The binder covers a helical surface of a sigma-70, region 4 family protein, where nonpolar side chains lie among charged and polar ones. It is a nanobody of 119 residues, and it meets this surface mostly through its CDR2 and CDR3 loops.

Target sequence: MKRDVTVEWLLKNYRENKAEIQMLSYGLDLRAIQYDKDNVQTSNKSDLSDIVVVREKRLIELMQYVSDAEALLDSLEDRDRFIIESTFIKGKTHIKVASALNLSSEDAVSKAKSRILKDLRIFYNKVKRYREEAKGA

Starting nanobody: QVQLVESGGGLVQAGGSLRLSCAASGITISNYSMGWYRQAPGKERELVAGILRSGGTTYYADSVKGRFTISRDNAKNTVYLQMNSLKPEDTAVYYCAASKFWGFIISYWGQGTQVTVSS

This is the structural model for those sequences.
Amino acid sequence: MKRDVTVEWLLKNYRENKAEIQMLSYGLDLRAIQYDKDNVQTSNKSDLSDIVVVREKRLIELMQYVSDAEALLDSLEDRDRFIIESTFIKGKTHIKVASALNLSSEDAVSKAKSRILKDLRIFYNKVKRYREEAKGA
Amino acid sequence: QVQLVESGGGLVQAGGSLRLSCAASGITISNYSMGWYRQAPGKERELVAGILRSGGTTYYADSVKGRFTISRDNAKNTVYLQMNSLKPEDTAVYYCAASKFWGFIISYWGQGTQVTVSS
């Protein structure tokens, strides 16, 4: 049922997940205003309740995704962070990133990116373990 | 030693306002997602509002949205909850929380401050 959440997914979807938080927050406000205007309406109280519960659950989930992405980025030294932000979040080519960092080639960016992702996966797997253990405590 | 110290609670009539503060020591809050939780008698503790470490992303429970505002002042190492248009249903102990990873992993809890809203 739950999505298999990877480091790559968190980074690639960082901007989209933040945007969805805003959209769901705004959309609920519009729907709440509409239902409040119709508060003499006697049908579909369960439908409104279900919509609110589903949306709140999704918002909490998205907050976790965005928070995890920010923690991953904050764990990186400035150079490694720049590489990940530039390529995953800003969508810059490896050639452009290599030029900005005075690296020898786009291969150097690819190798650095692979090393960084490997380290982030190890770190994130520990985070997921601790989160699961905290639920059992 | 890490401490989160809440202040600003009290007794207020319905429709009134309160501003809660959470002063942190022993940590730098810019490295944490910060949140306000509340627990009413006989109920489970619930997340009321959260603010991620970037400061640009906030969360509010539907029951408080439009009435409550979370903010942070990293220079003062303090998180705030501005509570407007208070209702008797907002009566609870309010807790400040700090988390490296948003969700169920809360690194530190405050001791709580009582908010009581009379009708």

Numbering is sequential along each chain rather than by an antibody scheme. At the start, CDR2 covers the target's Met63 and its neighbors, with binder Arg53 forming a salt bridge to target Asp74. CDR3 extends from that patch to the target's Phe123, Val127 and Arg131. Every structure and binding outcome here comes from computation, with no experiment behind it. Each variant is made from, and compared with, the best design so far, called the incumbent.

## Variant 1: positions 31 and 107

If the nanobody is edited by p.Asn31Lys + p.Ser107Asp, it is predicted to bind more strongly. Neither original residue has a steady contact, whereas Lys31 grazes target Asp74 and Asp107 grazes target Tyr130. Charge complementarity may help, but these faint contacts cannot tell us which mutation matters. Both carry forward.

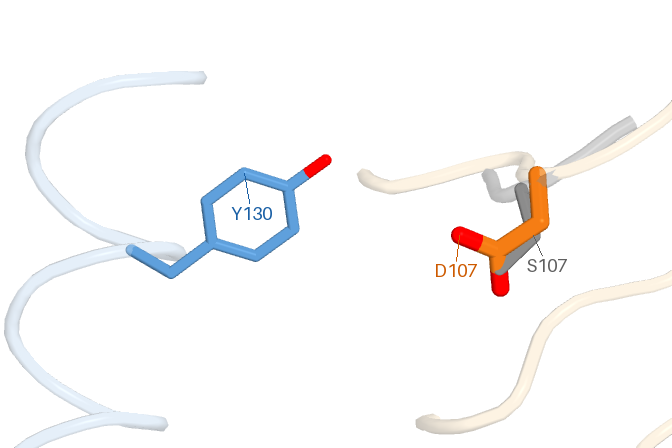
Binder mutation p.Ser107Asp beside target Tyr130, with the old side chain in gray, the new one in orange and the target in blue. These views use one predicted model apiece and draw its polar contacts as dashes; the text counts only contacts that most of the models share.

## Variant 2: position 100

All told, the p.Lys100Arg variant is expected to bind about as well as the incumbent. Lysine brushes the target's Ser67 and Ala71, and arginine brushes only Ser67. Exchanging one loosely engaged positive side chain for another seems to matter little, and Lys100 stays.

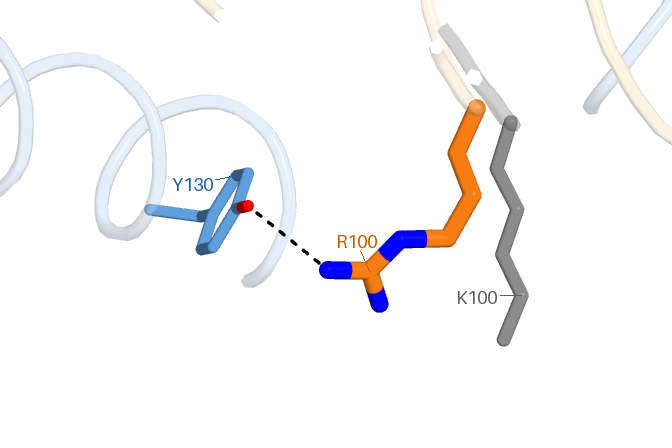
Binder mutation p.Lys100Arg, shown with target Tyr130.

## Variant 3: positions 53 and 102

Variant p.Arg53Phe + p.Trp102Tyr is predicted to lower affinity sharply. In the incumbent, Arg53 lies against target Glu70 and Ala71 and pairs with Asp74, while Trp102 covers target Met63, Gln64 and Ser67. The variant cannot be placed reliably on the target, so its contacts are unknown. Phenylalanine cannot form the salt bridge, a plausible cost, but either mutation could be responsible. Neither is kept.

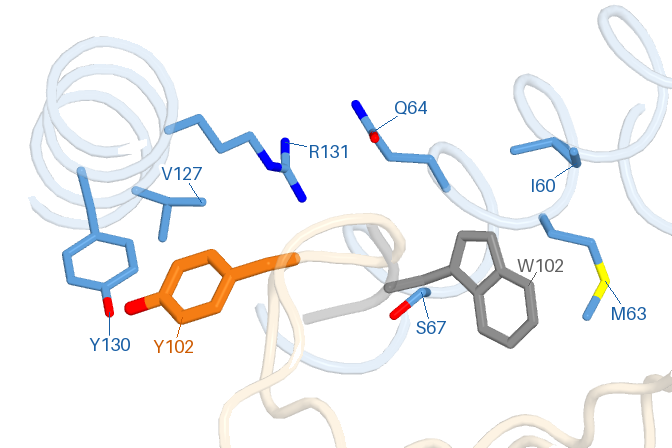
Binder mutation p.Trp102Tyr among target residues including Met63, Gln64, Ser67 and Arg131.

## Variant 4: position 58

With p.Thr58Ser, the nanobody is expected to bind less strongly. Threonine skims target Ile21 and Met63, while serine, a methyl group smaller, skims Ser25 and Met63. Binder Asp62 also gains a contact with target Val52. These small shifts do not explain the loss, and Thr58 remains.

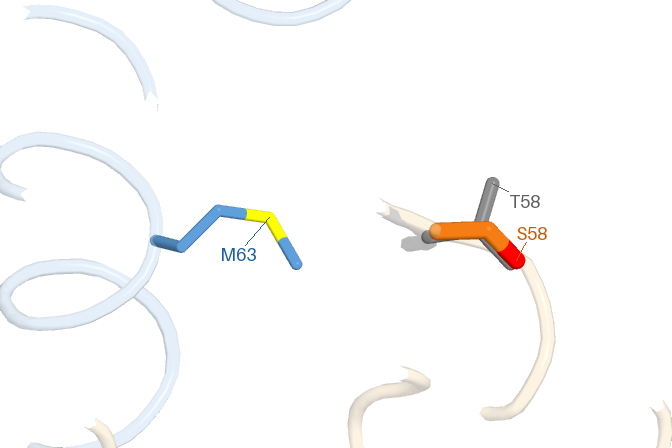
Binder mutation p.Thr58Ser next to target Met63.

## Variant 5: positions 53 and 104

Overall, the p.Arg53Phe + p.Phe104Ile variant is computed to bind far more weakly. It replaces the arginine paired with target Asp74 and the ring resting on target Lys135, and no dependable bound structure emerges. Two heavy losses now share p.Arg53Phe, which suggests that the salt bridge matters, although neither isolates it. The incumbent stands.

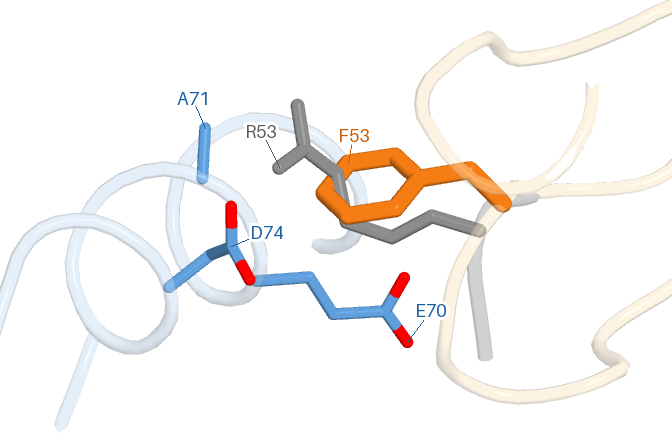
Binder mutation p.Arg53Phe with target Glu70, Ala71 and Asp74.

## Variant 6: position 105

Variant p.Ile105Thr is predicted to roughly preserve affinity. Isoleucine sits against target Tyr130 and Arg131, whereas the smaller, more polar threonine only just reaches Arg131 and Ala134. The isoleucine's packing apparently brings little net benefit, but with no gain the mutation is left behind.

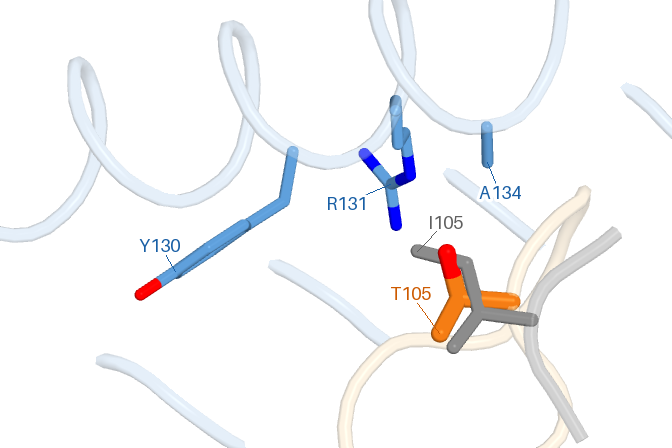
Binder mutation p.Ile105Thr with target Tyr130, Arg131 and Ala134.

## Variant 7: position 102

If the incumbent receives p.Trp102Phe, it is predicted to bind more strongly. Phenylalanine keeps tryptophan's contacts with target Met63 and Gln64 and the backbone hydrogen bond to Ser67, while trading packing against Ser67 for Ile60. Elsewhere, binder Lys65 gains a hydrogen bond to the backbone of target Ser25. The smaller ring may fit this partly nonpolar patch more comfortably, and Phe102 joins the incumbent.

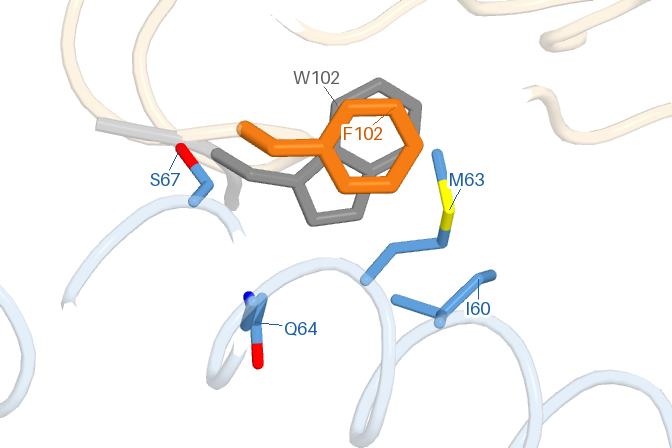
Binder mutation p.Trp102Phe with target Ile60, Met63, Gln64 and Ser67.

## Variant 8: isoleucine at 102

On balance, the p.Phe102Ile variant is expected to bind far more weakly. The ring that lies across target Ile60, Met63 and Gln64 is gone, and the nanobody's placement becomes uncertain. Hydrophobicity alone seems insufficient, perhaps because a side chain branching close to the backbone cannot mimic a flat ring. Phe102 stays.

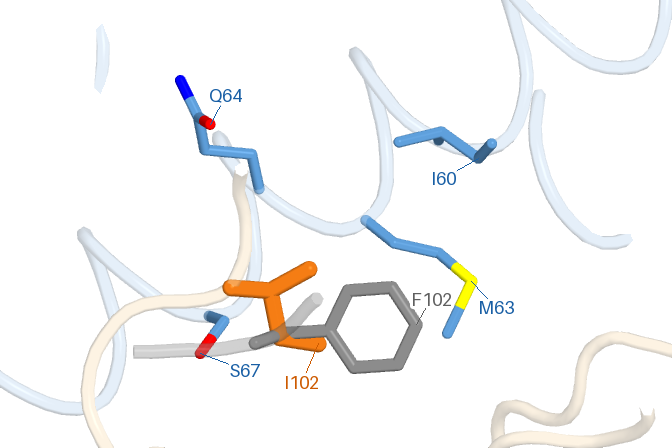
Binder mutation p.Phe102Ile beside target Ile60, Met63, Gln64 and Ser67.

## Variant 9: positions 59 and 102

Variant p.Tyr59Phe + p.Phe102Leu is modelled as strongly affinity-lowering. Phe59 retains tyrosine's contacts with target Leu59, Ile60 and Met63. Leu102 keeps target Met63 and the backbone bond to Ser67 but loses Ile60 and Gln64, and binder Thr57 slips off Met63. Reduced coverage at position 102 is a likely cause, though the missing hydroxyl at 59 may also count. Both mutations are dropped.

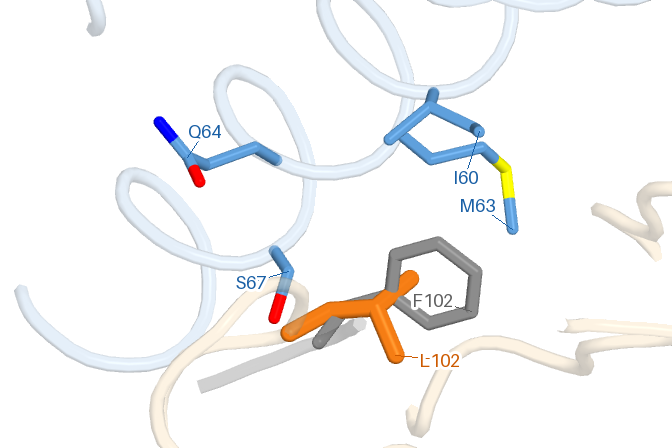
Binder mutation p.Phe102Leu with target Ile60, Met63, Gln64 and Ser67.

## Variant 10: positions 52 and 57

Edited by p.Leu52Gly + p.Thr57Lys, the nanobody is predicted to bind much less strongly. In the incumbent, Leu52 nestles against target Met63, Val66 and Ser67, and Thr57 against target Ile21 and Met63. The variant yields no trustworthy complex. Removing a hydrophobic side chain could hurt, as could putting a charge beside this nonpolar patch, and the pair is discarded.

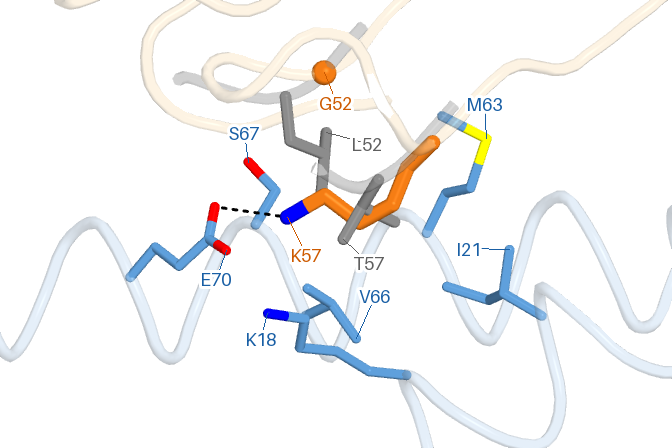
Binder mutations p.Leu52Gly + p.Thr57Lys near target residues including Ile21, Met63, Val66 and Ser67.

## Variant 11: positions 100 and 104

All told, the p.Lys100Tyr + p.Phe104Leu variant is computed to bind more strongly. Where Lys100 merely brushes target Ser67, Tyr100 settles on target Ala71, whose small side chain plausibly leaves room for a ring. Phe104 has no steady contact in the incumbent, but Leu104 meets target Lys135. The backbone of binder Phe102 gains a hydrogen bond to target Arg131, while binder Lys65 loses its bond to target Ser25. Either mutation may drive the gain, and both carry forward.

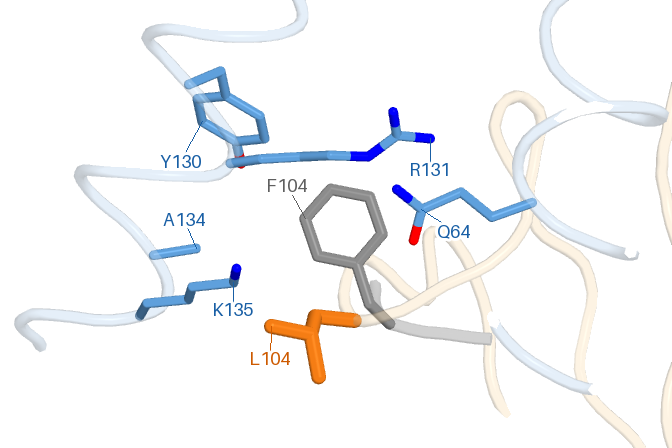
Binder mutation p.Phe104Leu with target Gln64, Tyr130, Arg131, Ala134 and Lys135.

## Variant 12: glycine at 105

Variant p.Ile105Gly is predicted to enhance affinity greatly. Isoleucine's packing against target Tyr130 and Arg131 gives way to a hydrogen bond from the glycine backbone to Arg131. Binder Tyr100 and Lys65 gain hydrogen bonds to the backbones of target Ala71 and Ser25, respectively. Binder Leu47 now meets target Ile60, while binder Phe102 gives up Ile60 and its bond to Arg131.

Since threonine here makes little difference in an earlier incumbent, the benefit may require removing the side chain entirely, giving CDR3 the room or flexibility to resettle. This variant becomes the incumbent.

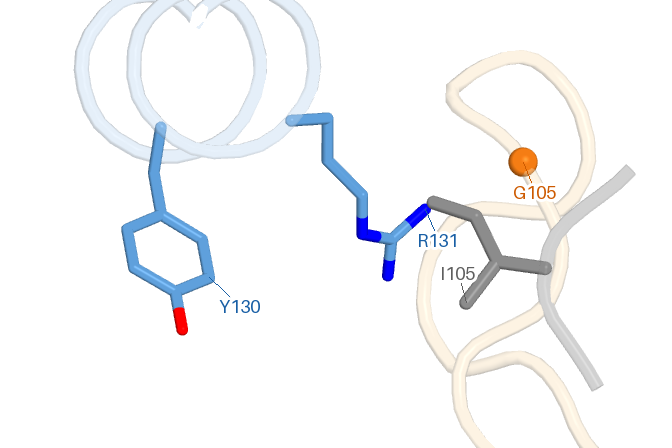
Binder mutation p.Ile105Gly beside target Tyr130 and Arg131.

## Variant 13: position 58 again

If p.Thr58Ser is made in this incumbent, it is expected to bind about as strongly. Threonine's glancing contacts with target Ile21, Ser25 and Met63 shrink to Met63 alone. Set against the earlier loss, this suggests that the mutation's effect depends on the rest of the design. Thr58 is retained.

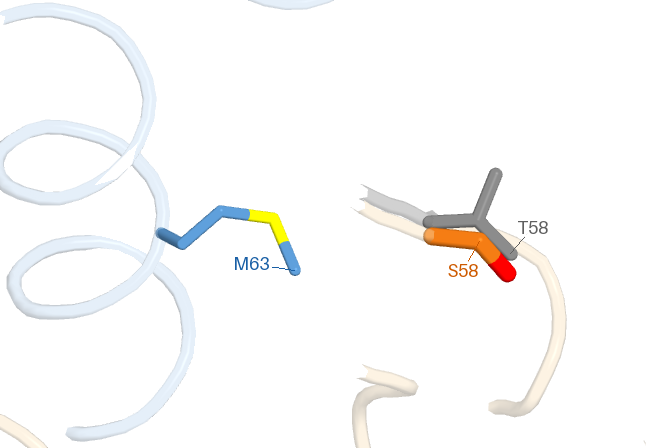
Binder mutation p.Thr58Ser, shown with target Met63.

## Variant 14: positions 102 and 103

Taken together, p.Phe102Tyr + p.Gly103Phe gives far weaker predicted binding. Tyr102 lies against target Gln64 and Ser67 but loses Met63 and the backbone bond to Ser67. Phe103 keeps glycine's backbone bond to target Asp68 and adds packing against Gln64 and Tyr65, while binder Tyr100 loses its hydrogen bond to target Ala71. The added hydroxyl, the added bulk or both may displace the loop. Neither mutation is kept.

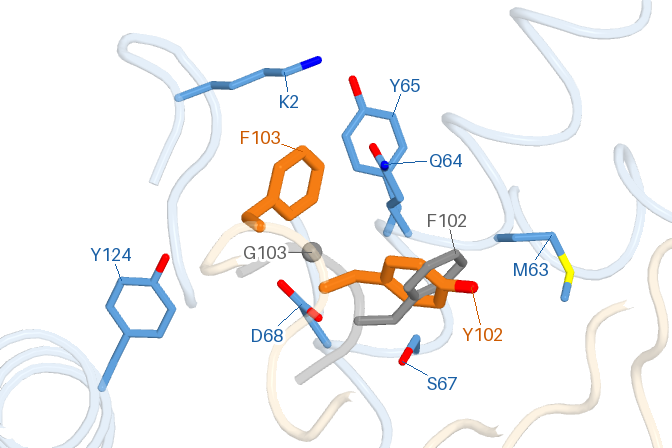
Binder mutations p.Phe102Tyr + p.Gly103Phe among target residues including Met63, Gln64, Tyr65, Ser67 and Asp68.

## Variant 15: positions 50 and 59

Variant p.Gly50Tyr + p.Tyr59Asn is modelled as affinity-lowering. Tyr50 presses against target Met63, which glycine hardly reaches, but Asn59 keeps only Met63 and gives up target Leu59 and Ile60. Binder Phe102 gains packing against target Ser67, and binder Lys65 loses its bond to target Ser25. A ring at 50 apparently cannot replace the broader coverage of one at 59, and the incumbent stands.

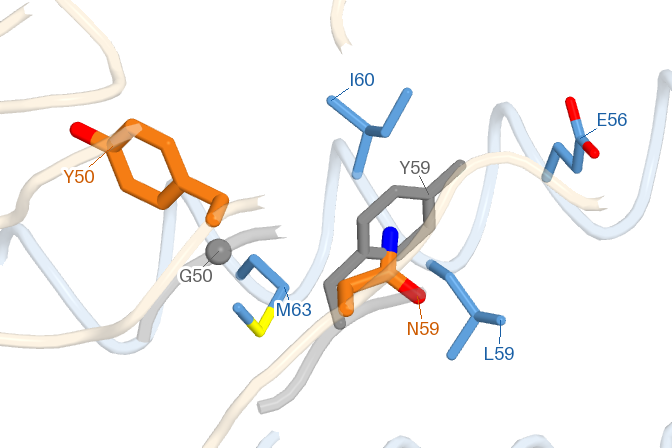
Binder mutations p.Gly50Tyr + p.Tyr59Asn with target Glu56, Leu59, Ile60 and Met63.

## What this target wants

The best design is variant 12, predicted to bind far more strongly than the starting nanobody. It carries p.Asn31Lys + p.Lys100Tyr + p.Trp102Phe + p.Phe104Leu + p.Ile105Gly + p.Ser107Asp.

Final nanobody: QVQLVESGGGLVQAGGSLRLSCAASGITISKYSMGWYRQAPGKERELVAGILRSGGTTYYADSVKGRFTISRDNAKNTVYLQMNSLKPEDTAVYYCAASYFFGLGIDYWGQGTQVTVSS

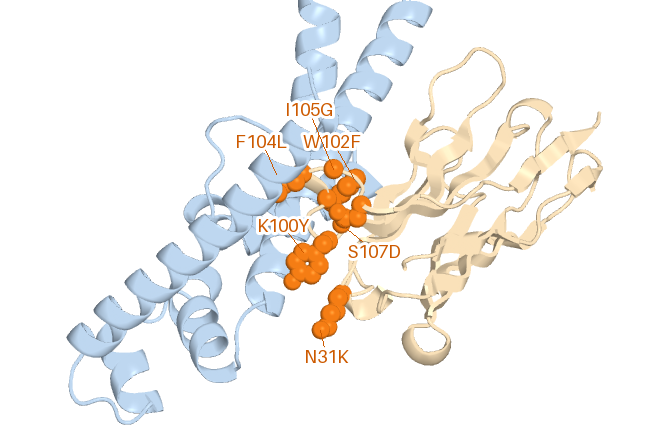
The final complex, with the target in pale blue, the binder in pale orange and side chains that differ from the start as orange spheres.

The predictions favor broad nonpolar coverage around target Met63, supplied by binder Leu52, Thr57, Tyr59 and Phe102. Position 102 has the clearest preference, with phenylalanine ahead of tryptophan and far ahead of isoleucine. Nearby, binder Ser33 and Ser54 hydrogen-bond to target Ser67 and Glu70, and binder Arg53 supplies a positive partner for target Asp74, though none of these is tested alone.

In CDR3, the favored arrangement sets the rings of Tyr100 and Phe101 over target Ala71 and Phe123, and Leu104 against target Tyr124, Val127 and Lys128. Binder Gly103 and Gly105 offer their backbones to target Asp68 and Arg131, respectively, and binder Asp107 forms a salt bridge with that arginine.

The predictions argue against aliphatic replacements at binder position 102. Less directly, because the mutations come in pairs, they discourage removing the charge at 53, stripping the side chain at 52 or the ring at 59, and adding charge at 57 or bulk at 103. They favor well-fitted rings on the nonpolar patches, and glycine at 105, where the backbone itself can meet the target.